A methionine on one of the target's helices lay at the heart of this binding site, its flexible, oily side chain surrounded by leucines and isoleucines, with acidic residues around the rim. The target was a methyl-accepting chemotaxis protein from a Euryarchaeota archaeon, and the binder was a helical minibinder of 64 residues. Every structure and binding effect described here was predicted by a model, and none is an experimental finding.

The target sequence: MSSEQGAKVEPDQHLLTEEEREKILDRTHSLFVWAGHFVPEKEILDGIEVDLRNLVYILRTKKGITEEDREMAHALIRKLGERKRELEARLAHDQITLKLANDLFDEIGGIVKAINALHDVEFSDQLEVDKQAIMNRVKDERRWLHYLEKIKMATKL

The starting binder: SESLKEEYARAYARFRILAVGAKAGDEEAKRKLKSLPKEEVNKIKTFAALHGPAGDKEDLKLLQ

The two are predicted to dock like this:
Amino acid sequence: MSSEQGAKVEPDQHLLTEEEREKILDRTHSLFVWAGHFVPEKEILDGIEVDLRNLVYILRTKKGITEEDREMAHALIRKLGERKRELEARLAHDQITLKLANDLFDEIGGIVKAINALHDVEFSDQLEVDKQAIMNRVKDERRWLHYLEKIKMATKL
Amino acid sequence: SESLKEEYARAYARFRILAVGAKAGDEEAKRKLKSLPKEEVNKIKTFAALHGPAGDKEDLKLLQ
């Protein structure tokens, strides 16, 4: 029989081993977007429970983003970063169960998802301005650029 | 047009007026705090979390 517990031992009774801790922590330090995670419905920010998913939705869908809206998105990103670091510290140092470690990992993933969504808000008007400037320049030369795009070698020029 | 920060700041300001009254024993202020729509409560909590003074958290209990 291995040194592992029997089939009936559940993650909520299994203390996190240091090998398991390192593995989970490596996953949290990935630079990749957390596929499969959703922005959490609620999150604790500065000790206050906030309807995070609704707030992110409102910011992402607001027409006519103001500079103060961008500042609000930035403030939200900052508070989410603080919360993420709190959860990472627990995951890195606390004697916790495997279940709690997985729950912390899932919450961290949801927070990263929210931060990424808010970065789109923070830069949305900048991207729109840049896009409009490009389109305006292309209006005068659009027919010439079409000629170049039709060339099979595309960028021979 | 109006920013979300301005909108939420107004919700928070209205809450602060009611909170001062409720703490002083004003029963109408207490009633109004208990009757705030969930949407308004969420704006108040959001503003407090992002922009509020550190001491305001206790007064948020008045929204229960």

In the starting model, the binder's first helix set Leu4 against the target's Ile58, Leu59 and Lys62, and Tyr8 against that methionine, Met72. Its third helix placed Leu50 on the target's Met72, Leu76 and Lys79, while binder residues Lys45, Ala49, Lys57 and Leu60 gathered around Ile48 on a target strand.

The first variant changed leucine 4 to isoleucine, which seemed to help predicted binding. The new side chain kept the contacts with the target's Ile58, Leu59 and Lys62, and its backbone still hydrogen-bonded to Asp69. It also packed against Asp69 and Met72, and the binder's Lys5 settled onto Met72 as well. The two residues are the same size, so branching nearer the backbone may simply have fitted this hydrophobic patch better. The replacement was kept.

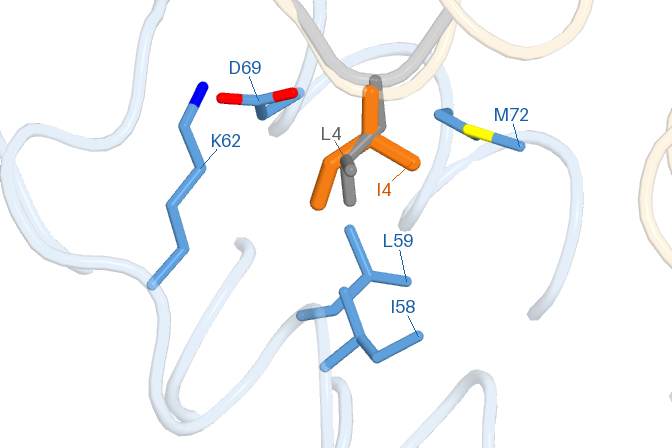
Leucine 4 to isoleucine beside the target's Ile58, Leu59 and Met72, with the old side chain gray, the new one orange and target residues blue. In every panel, a dashed line is a polar contact in that particular model; a bond that most other predictions lack is treated as absent in the text.

The predicted effect of changing histidine 51 to tyrosine was favorable. On the binder's third helix, histidine had only grazed the target's Ala75. Tyrosine rested against Ala75 and Glu71 and formed a hydrogen bond to Glu71. Its larger ring probably covered helix surface that histidine had left open. This became the best design so far.

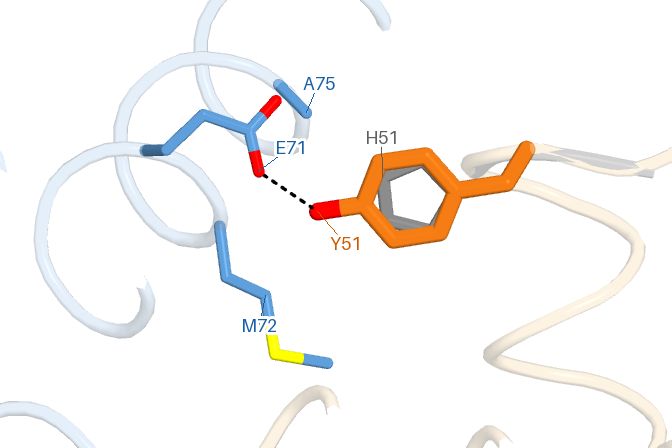
Histidine 51 to tyrosine, with the target's Glu71, Met72 and Ala75.

Changing serine 3 to alanine left predicted binding flat against the best design so far. Serine, in the binder's opening loop, had hydrogen-bonded to the target's Glu68, whereas alanine merely leaned on it. That bond was apparently worth little, as is common where water can supply a substitute. Serine stayed.

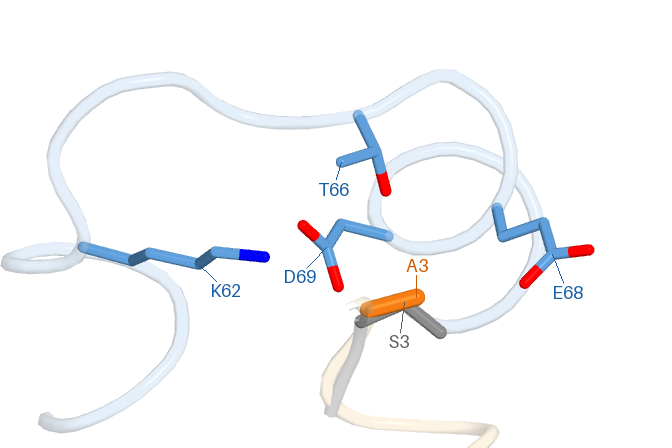
Serine 3 to alanine near the target's Glu68 and Asp69, with the old binder laid onto the new pose.

For alanine 48 to tyrosine, the computed outcome was no change in engagement of the target. The binder's alanine had scarcely reached the target's Ile48, and the ring now lay against it. Other binder residues already surrounded Ile48, so extra cover may have added little. Alanine was retained.

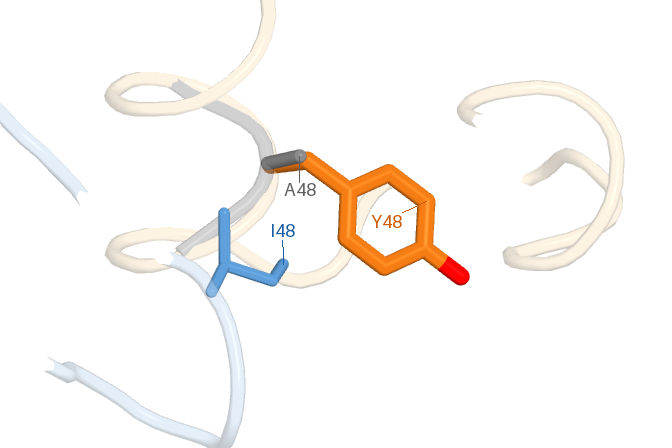
Alanine 48 to tyrosine on the binder, next to the target's Ile48.

Following the replacement of serine 3 with glutamate, the modelled complex showed impaired binding. The hydrogen bond to the target's Glu68 disappeared, leaving only a glancing touch on Lys62, and a new salt bridge from the binder's Lys5 to Glu68 did not compensate. Since alanine had lost the same bond harmlessly, the likelier problem was a longer, negative side chain near the target's Glu68 and Asp69. The variant was dropped.

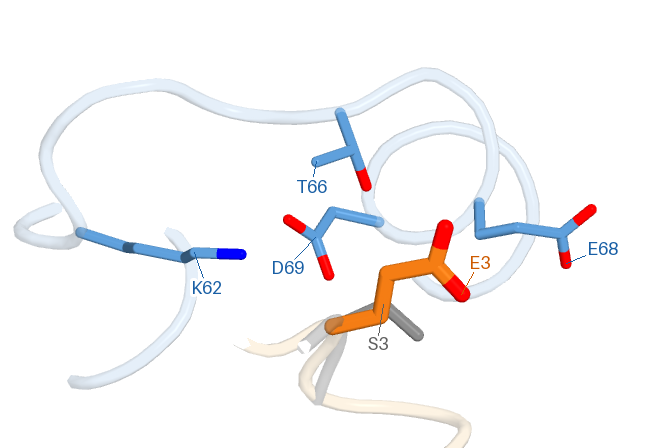
Serine 3 to glutamate among the target's Lys62, Glu68 and Asp69.

A variant combining isoleucine 4 to leucine, glutamate 6 to aspartate, lysine 45 to alanine and threonine 46 to valine was predicted to be an equally effective binder. Val46 packed on the target's Val50 and Leu55, which threonine had only brushed. Meanwhile Ala45 largely let go of the target's Ile48, Asp6 remained near the like-charged Glu68, and the binder's Lys5 and Tyr51 lost their links to Glu71. Gains and losses may have cancelled, and nothing was carried forward.

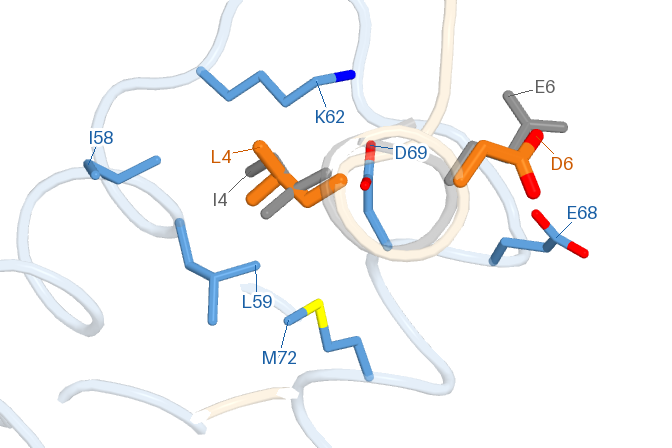
Isoleucine 4 to leucine and glutamate 6 to aspartate, with the target's Ile58, Leu59, Glu68 and Met72.

Lysine 45 to arginine seemed not to matter for predicted binding. Both long, positive side chains lay across the target's Ile48, and arginine added a hydrogen bond to the backbone of Glu49. That bond brought no evident benefit, so lysine remained.

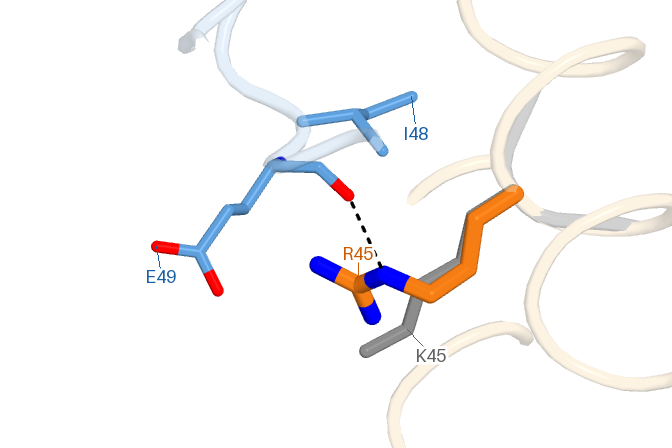
Lysine 45 to arginine, alongside the target's Ile48 and Glu49.

The modelled effect of tyrosine 51 to phenylalanine was neutral. Without the hydroxyl, the hydrogen bond to the target's Glu71 was gone, but the ring still packed on Ala75 and now on Met72. This suggested that tyrosine's advantage over histidine came mainly from its ring. Tyrosine stayed in place.

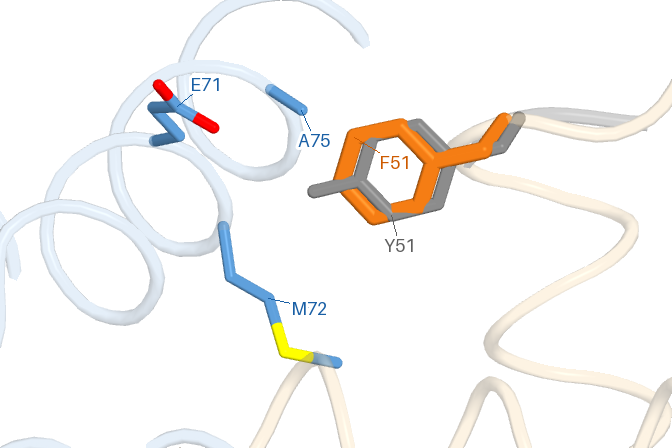
Tyrosine 51 to phenylalanine, with the target's Glu71, Met72 and Ala75.

With lysine 45 changed to tyrosine, predicted binding held level with the best design so far. The ring covered the target's Ile48 much as lysine's hydrocarbon stem had, and the binder's Thr46 drew closer to Val50 and Leu55. Position 45 apparently did not need a positive charge, but tyrosine offered no reason to switch.

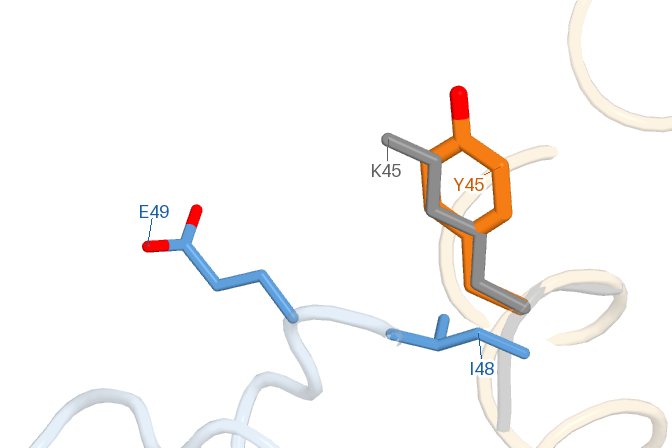
Lysine 45 to tyrosine by the target's Ile48 and Glu49.

Together, serine 1 to phenylalanine, glutamate 6 to lysine, alanine 49 to glycine and leucine 50 to methionine made no change to predicted engagement. Phe1 found the target's Lys63 and Gly64, and Lys6 removed a clash of charges with Glu68. Gly49 loosened its hold on the target's Leu45 and Ile48, while Met50 traded Met72 and Lys79 for Leu45 and Ala75, keeping Leu76. The binder's Tyr8 also lost its packing on Leu55 and Met72. Contacts had been redistributed without net gain, and the set was left behind.

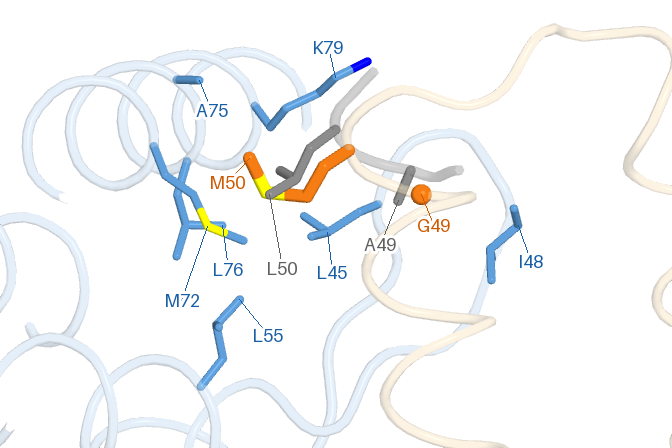
Leucine 50 to methionine and alanine 49 to glycine, facing the target's Leu45, Ile48, Met72 and Leu76.

After glutamate 7 to glutamine, alanine 13 to glutamate, lysine 32 to glutamate and proline 53 to methionine, the modelled complex showed improved binding. None of these positions held a steady contact with the target before or after. Elsewhere, the binder's Lys45 gained a hydrogen bond to the backbone of Glu49, and its Lys57 packed on Gly47. The contacts did not clearly explain the gain, and no single replacement could be credited. All four entered the best design so far.

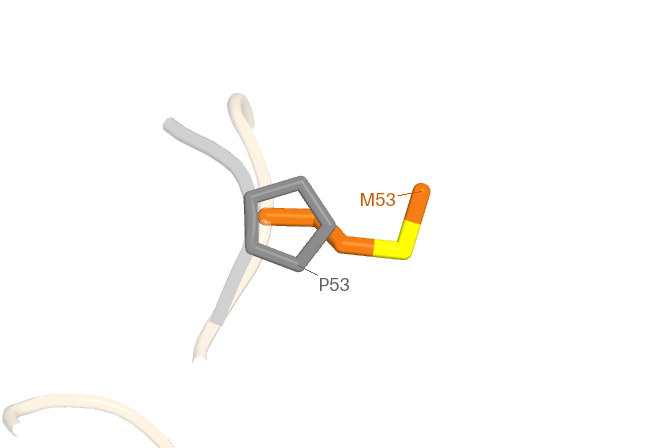
Proline 53 to methionine, with no target residue close enough to be drawn.

On this new background, lysine 45 to arginine was again predicted to bind the target equally well. Lysine already packed on the target's Ile48 and bonded to the Glu49 backbone, so arginine only duplicated its work and was not adopted.

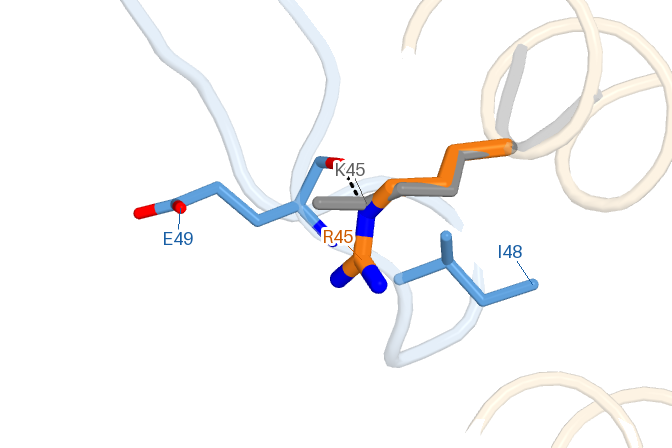
Lysine 45 to arginine on the updated binder, with the target's Ile48 and Glu49.

Isoleucine 4 to glutamine, lysine 5 to histidine, alanine 49 to aspartate and leucine 60 to tyrosine together seemed to hurt predicted binding severely. The variant could not be placed on the target with confidence, so its contacts were unknown. Previously, Ile4 had filled the patch by the target's Ile58 and Leu59, Lys5 had formed a salt bridge with Glu71, Ala49 had sat against Leu45 and Ile48, and Leu60 against Ile48. Putting polar groups at 4 and 49, against hydrophobic surfaces, was a plausible cause. The set was discarded.

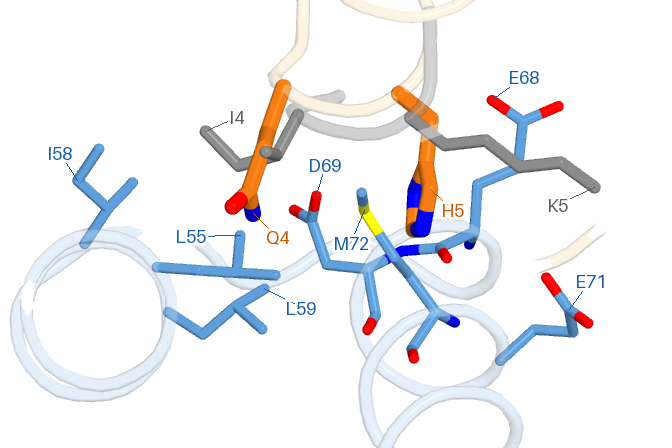
Isoleucine 4 to glutamine and lysine 5 to histidine, laid onto the earlier design's pose near the target's Leu59, Glu71 and Met72.

The combined effect of glutamate 2 to aspartate, lysine 45 to arginine, alanine 48 to valine and leucine 60 to tyrosine was predicted to be detrimental. Asp2 kept its backbone hydrogen bond to the target's Lys62. Arg45, Val48 and Tyr60 all pressed on the target's Ile48, and the bond to Glu49 vanished, while the binder's Lys57 exchanged Gly47 for a salt bridge with Asp46. Arginine alone had been harmless, so several enlarged side chains may have crowded Ile48. None was kept.

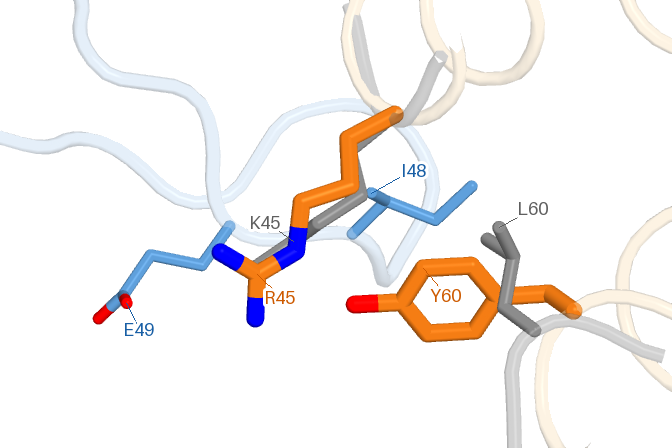
Lysine 45 to arginine and leucine 60 to tyrosine, with the target's Ile48 and Glu49.

With isoleucine 4 to leucine, lysine 5 to proline, tyrosine 51 to phenylalanine and methionine 53 to proline, predicted binding fell far below the best design so far. Leu4 slipped off the target's Met72, and both the salt bridge and the hydrogen bond to Glu71 were lost. Pro5 packed on Glu68 and Met72, but proline lacks both lysine's charge and a backbone NH, and may have disturbed the start of the helix. It was a natural suspect, though untested alone, and restoring Pro53 also undid part of an earlier gain's set of replacements. The variant was set aside.

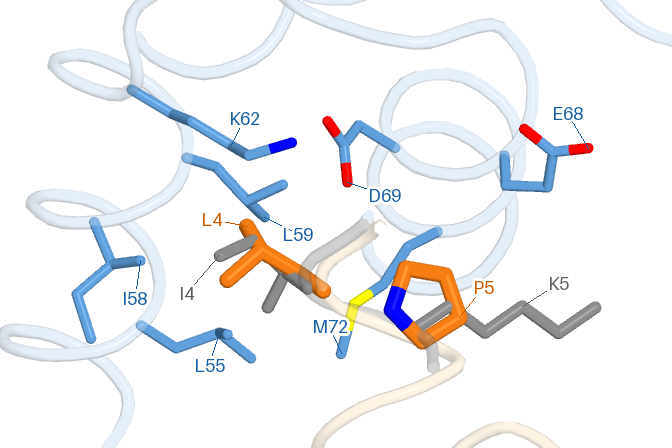
Isoleucine 4 to leucine and lysine 5 to proline, against the target's Leu59, Glu68 and Met72.

The computed outcome of glutamate 6 to aspartate was no change in engagement. The shorter side chain withdrew from the target's like-charged Glu68, and the binder's Ser3 lost its hydrogen bond to that residue. Either both interactions were minor or they offset each other. Glutamate stayed.

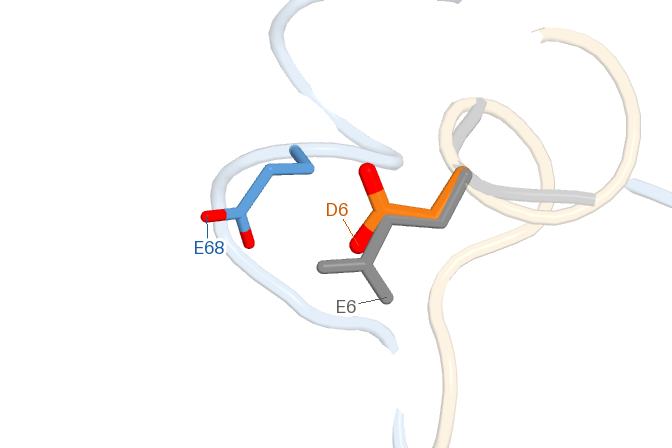
Glutamate 6 to aspartate near the target's Glu68.

Following tyrosine 51 to leucine, the complex showed impaired binding in the model. Leucine hardly reached the target's Ala75 and gave up Glu71 and Met72 altogether. Phenylalanine had been tolerated and histidine had done less well, so this position seemed to need the reach of a broad, six-membered ring. Tyrosine was retained.

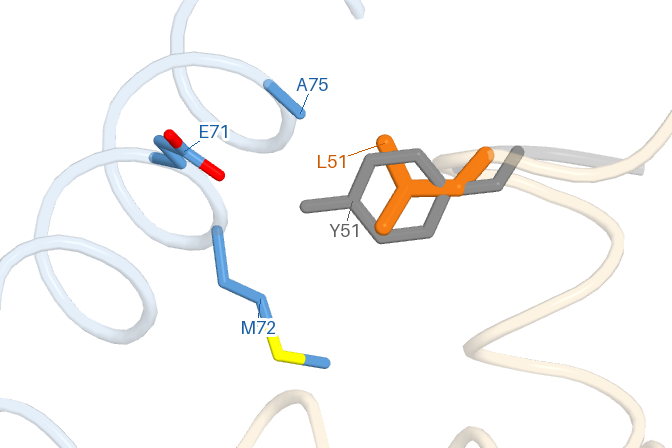
Tyrosine 51 to leucine, with the target's Glu71, Met72 and Ala75.

A variant carrying glutamate 2 to serine, serine 3 to threonine, tyrosine 8 to aspartate and leucine 50 to isoleucine was predicted to be a far weaker binder. No reliable arrangement of the complex emerged. Glu2 and Ser3 had bonded to the target's Lys62 and Glu68, Tyr8 had covered Leu55 and Met72, and Leu50 had rested on Met72, Leu76 and Lys79. A charged aspartate facing the hydrophobic center was a likely liability, although its effect was not isolated. The variant was dropped.

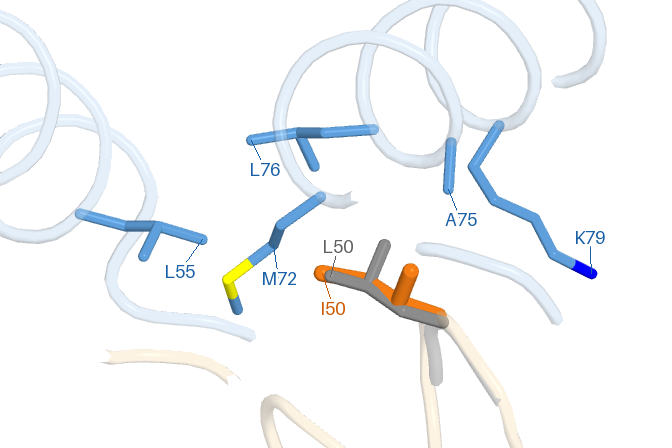
Leucine 50 to isoleucine, with the target's Met72, Leu76 and Lys79.

The best design overall carried Ile4, Gln7, Glu13, Glu32, Tyr51 and Met53. It was predicted to bind far better than the starting design, with a confidently modelled interface.

The final binder: SESIKEQYARAYERFRILAVGAKAGDEEAKRELKSLPKEEVNKIKTFAALYGMAGDKEDLKLLQ

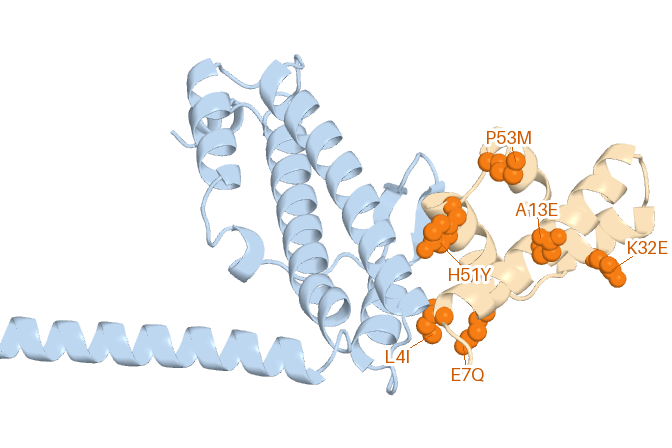
The whole final complex, with the target pale blue, the binder pale orange and side chains that differ from the start as orange spheres.

For this target, the predictions favored close hydrophobic cover around Met72. On the binder, that meant isoleucine at 4 against the target's Ile58 and Leu59, and tyrosine or phenylalanine at 51 over Ala75, rather than histidine or leucine. Binder residues Tyr8 and Leu50 completed that cover, and Lys5 paired with the target's Glu71, though none of these three was varied alone. Around the target's Ile48, the final design used a small Ala49 and an aliphatic Leu60, while position 45 accepted lysine, arginine or tyrosine and extra bulk earned nothing.

The predictions favored a small, uncharged residue at binder position 3 and argued against glutamate there, beside the target's acidic rim. More tentatively, since the evidence came from combined replacements, they argued against polar or charged residues at 4, 8 and 49, proline at 5, and crowding of the target's Ile48. Individual hydrogen bonds at the edge mattered less in these models than side chains shaped to fit the hydrophobic center.